# Reading a nanobody interface on FilI

The surface covered by this nanobody spans loops, strand residues and parts of helices, mixing hydrophobic side chains with charged ones. It belongs to FilI, the methanogenesis regulatory histidine kinase of Methanothrix harundinacea.

Target sequence, possibly a single domain: RDRLLSASAAASYSLLVNYDIDQIIIDVLQLLGEAVEADRAYIFENQTVDGEVLMSQRYEWTKGEVEPQINNPVLQSLPYHPDSSTFYEIISRGRPYVGLVKDLPESERAYLAPQGIVSILIVPIFVEDRLWGFIGFDDCHRERFWSNGEISVLQVAAGSIGGAFIR

Starting nanobody: DVQLVESGGGLVQPGGSLRLSCAASGFTFSRYHMGWFRQAPGKEREFIGAILQSGGSTWYEVSEKGRFTISRDNSKNTLYLQMNSLRPEDTAVYYCAASRKWSTHYEYDYWGQGTLVTVSS

Co-folded model of the target and the binder:
């Protein structure tokens, strides 16, 4: 019995049967974040402005003591900087972005480390074969390893979230 | 020239133990996370587990937890795999690998040539 599999199944069901998408996505983030023992879970949505892809934080769940950033204007309309950062290239190909912040290139570490992030997992969300955005999970305390089993289950959950946005 | 050289493989009876070593040269060993993989005949290469560059933490696939122990000695540039309670299904070529990334979703930077472990009565 896997807590994450159960959480993913509950999240998928909630996304199918409820029409208040904003509240249900927050509940899903809590279910998934708790199941993987993360400190923060969040969803960013992409938008294209004059041919440039920008990301904006739309949903967030935090574990108790972590300050929410959901209404922080700094996290809106952010460029991916694909010429100086590998992040967009990785997730646009459908691959997770994963690892320790200390191991990342300086251009990426510079904005992740001040947030107190030690280990990060980001899973892309596709809607109709387009990179709609992503779901992310932070561990702010441990040099945590994200297992292939956890990533696979979260990739399925990201697909369910993408499906809910079509509906 | 980067080299990872596994040793310590051989024939062992079911229920036995074996300790594999991986000697590293040609790179700064202490900056790399290390992993162990194995490939049984006719099967895909599978991940066994990994250890941080510092040796401070390890991670294991669930199926191997409790029987296998990964350790490293950065002063000797050596990675180890202690295997206990060996079973015939553990028969495989065992590989060590090095990565700057704490993940198996990216290609590892360097690979050894492998050492054969045969578990048979």
């Amino acid at each position: 019995r896997d807590r994450l599999l159960s959480a993913s199944a509950a999240a998928s069901y909630s996304l199918l049967v409820n029409y208040d998408i904003d509240q249900i996505i927050i509940d899903v983030l809590q279910l998934l974040g708790e199941a993987v023992e993360a400190d923060r879970a969040y969803i960013f949505e992409n938008q294209t402005v004059d041919g440039e892809v920008l990301m904006s934080q739309r949903y967030e769940w935090t574990k108790g003591e972590v300050e929410p950033q959901i209404n922080n204007p700094v996290l809106q309309s952010l460029p991916y900087h694909p010429d100086s950062s590998t992040f967009y290239e990785i997730i646009s190909r459908g691959r997770p972005y994963v690892g320790l912040v200390k191991d990342l290139p300086e251009s990426e570490r510079a904005y992740l480390a001040p947030q107190g992030i030690v280990s990060i997992l980001i899973v892309p969300i596709f809607v109709e074969d387009r990179l709609w955005g992503f779901i992310g999970f932070d561990d702010c305390h441990r040099e945590r390893f994200w297992s292939n089993g956890e990533i696979s289950v979260l990739q399925v959950a990201a697909g369910s979230i993408g499906g809910a946005f079509i509906r | 020239d980067v080299q990872l050289v596994e040793s310590g493989g051989g024939l062992v009876q079911p229920g036995g133990s074996l300790r594999l070593s991986c000697a590293a040269s040609g790179f700064t060993f202490s900056r790399y996370h290390m992993g162990w993989f194995r490939q049984a005949p006719g099967k895909e290469r599978e991940f066994i587990g990994a250890i941080l560059q510092s040796g401070g933490s390890t991670w294991y696939e669930v199926s191997e937890k409790g029987r296998f122990t990964i350790s490293r000695d950065n002063s000797k540039n050596t990675l180890y795999l202690q295997m206990n309670s060996l079973r015939p299904e553990d028969t495989a070529v065992y590989y060590c690998a090095a990565s700057r990334k704490w993940s198996t979703h990216y290609e590892y930077d360097y690979w050894g040539q492998g050492t054969l472990v045969t578990v048979s009565s």

Numbering runs sequentially along each chain and follows no antibody scheme. All structures and changes in binding described here are computed, and none is measured. Each mutant is made from, and compared with, the template, meaning the best design so far.

## 1. Threonine at 105

In the binder's CDR3, His105 rests against target Pro96 and Ile151. Does threonine in place of His105 help or harm binding?

Prediction: It harms binding. Thr105 keeps the Ile151 contact and hydrogen-bonds to target Asn148, but seems too short to reach Pro96. Other contacts form, but binder Gln53, Thr104 and Tyr106 lose hydrogen bonds.

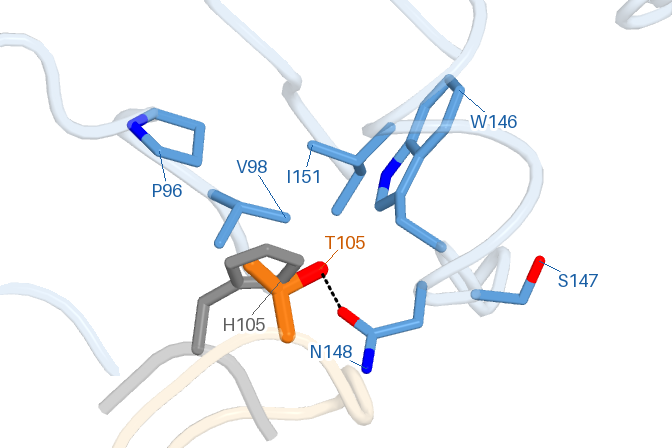
Threonine (orange) in place of His105 (gray), with target residues including Pro96, Asn148 and Ile151 in blue. The close-ups each come from a single predicted structure, whose polar contacts are dashed; only those that persist from model to model count as bonds in the text.

## 2. Phenylalanine at 105

Is binding lost with phenylalanine in place of the binder's His105, beside target Pro96 and Ile151?

Prediction: Yes, it declines steeply, and no reliable pose emerges. A ring alone is apparently not enough, so histidine's polarity may matter.

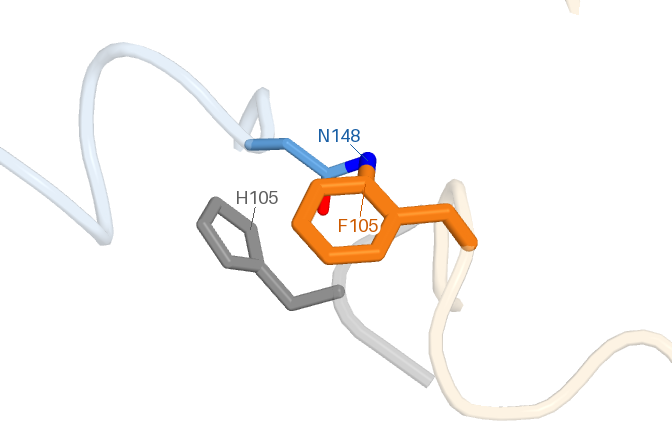
Phenylalanine in place of His105 near target Asn148, with the old binder overlaid on the new pose.

## 3. Methionine at 106

CDR3's Tyr106 lies against target Ile90 and Val98 and hydrogen-bonds to the target backbone at Pro96 and Val98. True or false: methionine in place of Tyr106 strengthens binding.

Prediction: False; binding gets far weaker, and the binder's placement becomes uncertain. Methionine is hydrophobic, but probably cannot stand in for a flat ring with a hydroxyl group.

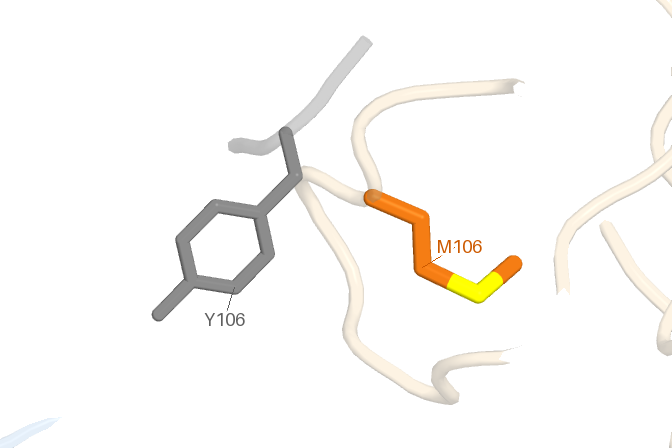
Methionine in place of Tyr106, with the old binder overlaid on the new pose and no target residue near enough to draw.

## 4. Tyrosine at 105

Does tyrosine in place of His105, the binder's contact with target Pro96 and Ile151, loosen its hold?

Prediction: No, the hold becomes slightly firmer, and this mutant becomes the template. Tyr105 keeps both contacts, and its backbone hydrogen-bonds to target Asn148. Given the threonine and phenylalanine results, the site seems to prefer a ring with a polar group, although no contact here explains the hydroxyl's advantage.

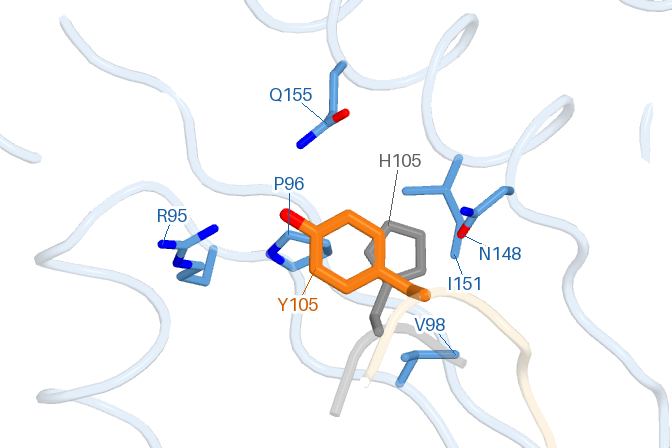
Tyrosine in place of His105, among target residues including Pro96, Asn148, Ile151 and Gln155.

## 5. Histidine at 106

In the new template, Tyr106 touches target Val98 and still bonds to the target backbone at Pro96 and Val98. Does histidine in place of Tyr106 reduce binding?

Prediction: Yes, greatly, leaving no dependable model of the complex. Histidine is aromatic and polar, but may be too short to reach the same backbone groups.

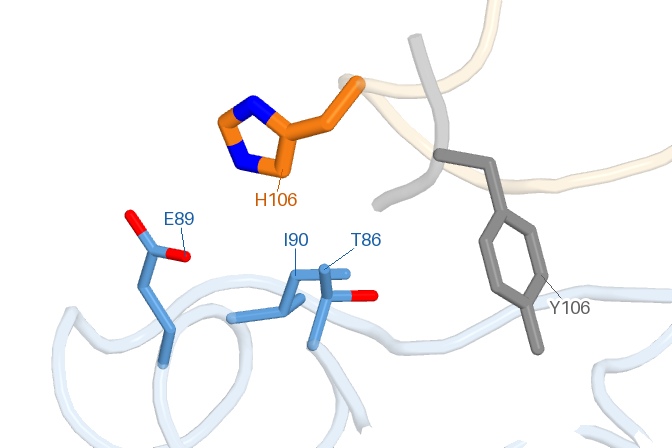
Histidine in place of Tyr106 near target Thr86, Glu89 and Ile90, with the old binder overlaid on the new pose.

## 6. Serine at 50

Ala50, in CDR2, only grazes target Phe145. Does serine in place of Ala50 help or harm binding?

Prediction: It harms binding severely, and no convincing pose is found. So faint a contact hardly explains this, though burying a hydroxyl beside a hydrophobic ring could be costly.

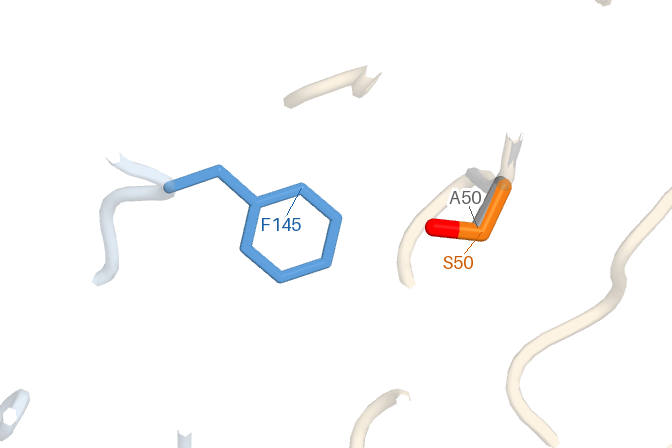
Serine in place of Ala50 near target Phe145, with the old binder overlaid on the new pose.

## 7. Threonine at 50

Is binding lost with threonine in place of the binder's Ala50, at the edge of target Phe145?

Prediction: Yes, it declines sharply, and the binder cannot be placed with confidence. Threonine brings both a hydroxyl and a branch, and either may be unwelcome.

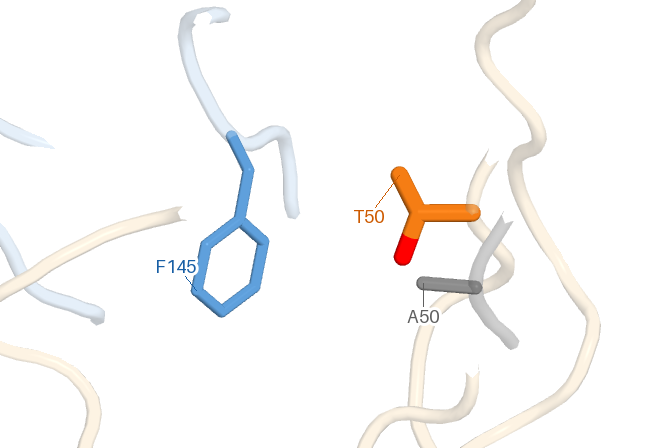
Threonine in place of Ala50, beside target Phe145.

## 8. Valine at 50

True or false: valine in place of the binder's Ala50 turns its light touch on target Phe145 into stronger binding.

Prediction: False; binding gets much weaker, again without a trustworthy pose. Valine has no hydroxyl, so size is the simpler inference for all three substitutions. Binder Phe47, Trp59 and Trp102 already gather around Phe145 and may leave little room.

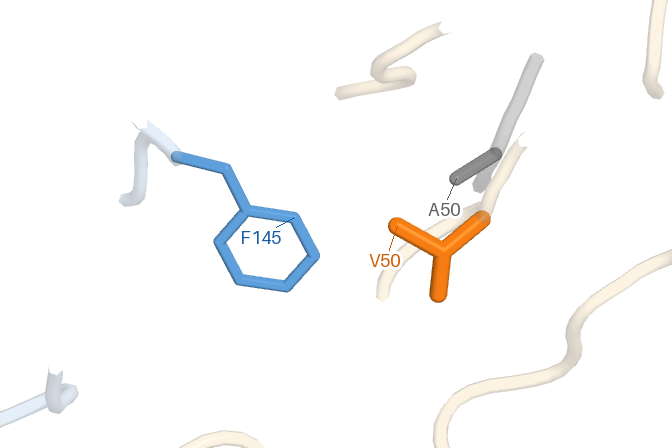
Valine in place of Ala50, beside target Phe145.

## 9. Positions 59 and 104

CDR2's Trp59 lies against target Phe145 and Ser147, and CDR3's Thr104 also touches Phe145. Does the binder hold less well with tyrosine in place of Trp59 and aspartate in place of Thr104?

Prediction: No, the hold becomes firmer, and both substitutions enter the template. Tyr59 keeps tryptophan's contacts, while Asp104 meets target Phe145, Ser147 and Asn148 and hydrogen-bonds to the Asn148 backbone. Binder Tyr105 trades its bond to Asn148 for one to target Gln155, and binder Tyr106 loses its bond to target Val98.

Asn148 is helical, and a carboxylate is a good partner for an exposed backbone NH where a helix begins. That may explain the gain, but neither substitution is tested alone.

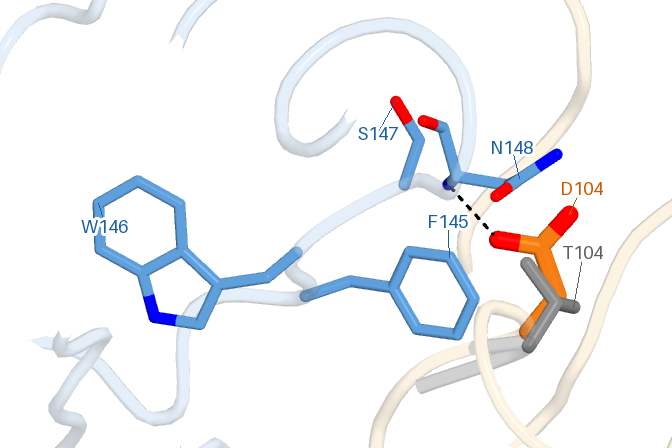
Aspartate in place of Thr104, with target Phe145, Trp146, Ser147 and Asn148.

## 10. Positions 103, 104 and 106

In CDR3, Ser103 and Asp104 bond to the target backbone at Trp146 and Asn148 respectively, while Tyr106 covers target Arg95, Pro96 and Val98. Does methionine in place of both Ser103 and Asp104, with leucine in place of Tyr106, reduce binding?

Prediction: Yes, by a wide margin, and the binder shifts. Met103 moves to target Tyr97, Leu104 and Pro105, Met104 pairs with target Val98, and Leu106 finds no lasting partner. Hydrophobic contacts probably cannot replace the hydrogen bonds that position this loop.

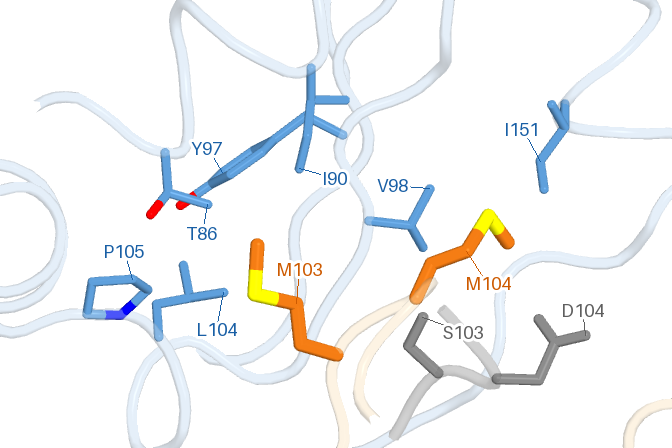
Methionines in place of Ser103 and Asp104 near target Tyr97, Val98, Leu104 and Pro105, with the old binder overlaid on the new pose.

## 11. Positions 53, 102 and 104

CDR2's Gln53 brushes target Lys102. CDR3's Trp102 touches target Leu100, Arg144 and Phe145 and bonds to the target backbone at Glu143, as binder Asp104 does at Asn148. Do tyrosine in place of Gln53, phenylalanine in place of Trp102 and serine in place of Asp104 together help or harm binding?

Prediction: They harm it greatly, and the binder docks differently. Its Phe102 lies along target Val98 to Leu100 and Phe145, its Ser104 pairs backbones with Val98, and its Tyr53 makes no stable contact. Losing the indole NH and the carboxylate may unseat CDR3, though the effects cannot be separated.

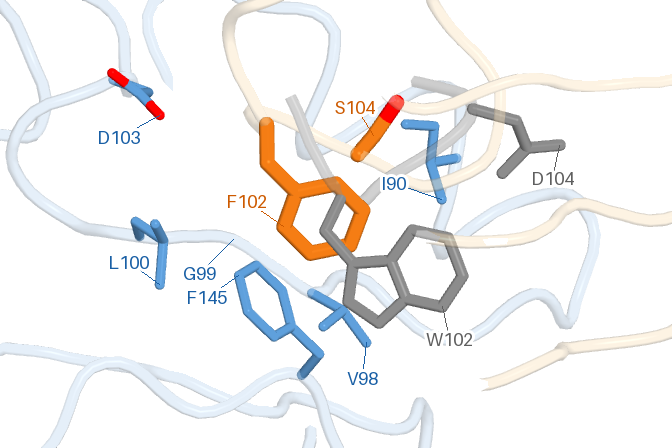
Phenylalanine in place of Trp102 and serine in place of Asp104 near target Val98, Leu100 and Phe145, with the old binder overlaid on the new pose.

## 12. Positions 52, 53, 100 and 103

In CDR2, Leu52 rests on target Glu143 and Gln53 skims target Lys102. In CDR3, Arg100 just reaches target Asp103, and Ser103 touches target Val98 and Trp146. Is binding lost with serine in place of Leu52, aspartate in place of Gln53, lysine in place of Arg100 and threonine in place of Ser103?

Prediction: No, it improves, and all four join the template. Asp53 forms a salt bridge with target Lys102, despite the like charge of target Asp103 nearby. Ser52 scarcely meets Glu143, which now hydrogen-bonds to binder Ser57. Thr103 keeps the Val98 contact and the bond to the Trp146 backbone, and Lys100 stays peripheral. Better charge and polar pairing is a plausible cause, but the credit belongs to the group.

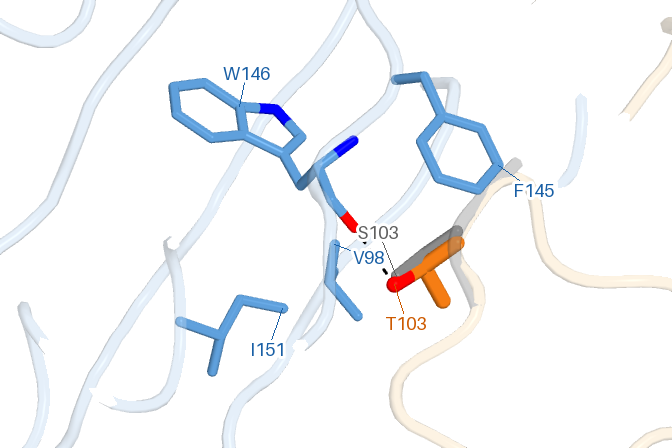
Threonine in place of Ser103, with target Val98, Phe145, Trp146 and Ile151.

## 13. Positions 52 and 102

Binder Ser52 lightly touches target Glu143, while binder Trp102 bonds to that residue's backbone and covers target Leu100 and Phe145. True or false: arginine in place of Ser52, with aspartate in place of Trp102, strengthens binding.

Prediction: False; binding gets far weaker, with no credible pose. Trading a large ring for a charge on a hydrophobic patch is the likely cause, although arginine may contribute.

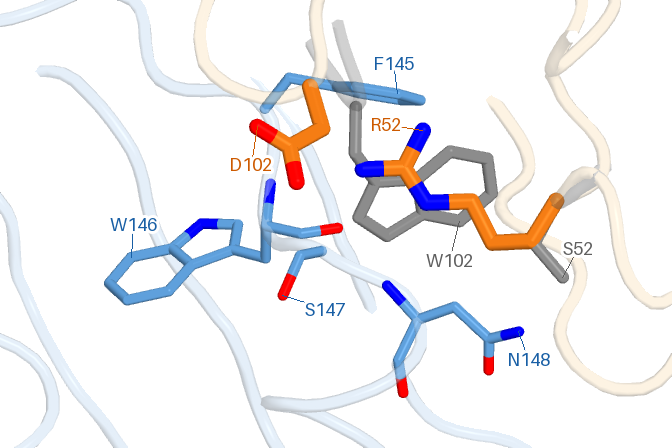
Aspartate in place of Trp102 and arginine in place of Ser52, with target Phe145 to Asn148 and the old binder overlaid on the new pose.

## 14. Positions 57, 100 and 106

Binder Ser57 bonds to target Glu143, binder Lys100 grazes target Asp103, and binder Tyr106 spans target Arg95, Pro96 and Val98. Does the hold suffer with lysine in place of Ser57, methionine in place of Lys100 and tryptophan in place of Tyr106?

Prediction: Yes, the hold is much reduced. Lys57 touches Glu143 without a hydrogen bond, Met100 remains marginal, and Trp106 retains only Arg95, losing the bond to the Pro96 backbone. The larger ring may fit poorly, but its effect is not isolated.

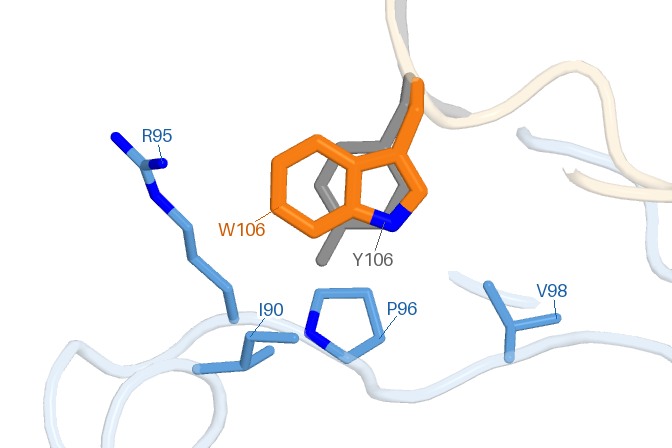
Tryptophan in place of Tyr106, with target Ile90, Arg95, Pro96 and Val98.

## What this target wants

The best design is mutant 12, which also carries the substitutions of mutants 4 and 9 and is predicted to bind far better than the start.

Its sequence: DVQLVESGGGLVQPGGSLRLSCAASGFTFSRYHMGWFRQAPGKEREFIGAISDSGGSTYYEVSEKGRFTISRDNSKNTLYLQMNSLRPEDTAVYYCAASKKWTDYYEYDYWGQGTLVTVSS

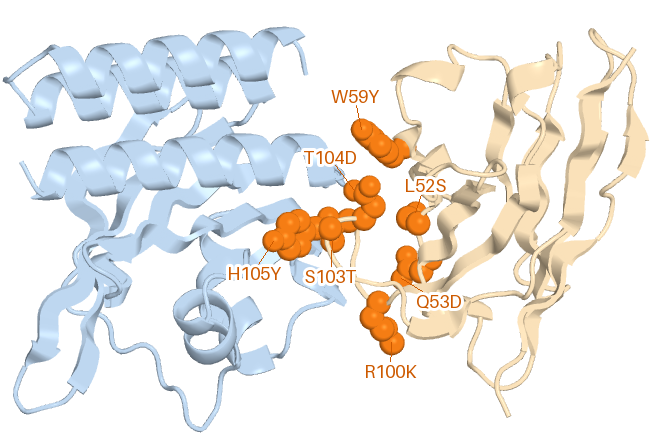
The whole final complex, with the target pale blue, the binder pale orange and side chains that differ from the start as orange spheres.

The predictions favor aromatic binder residues around target Phe145, namely Phe47, Tyr59 and Trp102, with a small alanine at 50. They also favor CDR3 side chains that hydrogen-bond to the target backbone: Trp102 to Glu143, serine or threonine at 103 to Trp146, Asp104 to Asn148, and Tyr106 to Pro96. Binder position 105 does best with a polar ring, tyrosine slightly ahead of histidine. In CDR2, the best design pairs Asp53 with target Lys102 and Ser57 with target Glu143.

The same predictions argue against enlarging the binder's Ala50, replacing its Tyr106, or putting threonine or phenylalanine at 105. Mutants that remove its Trp102 or Asp104 also fare badly, though always in combination with other substitutions.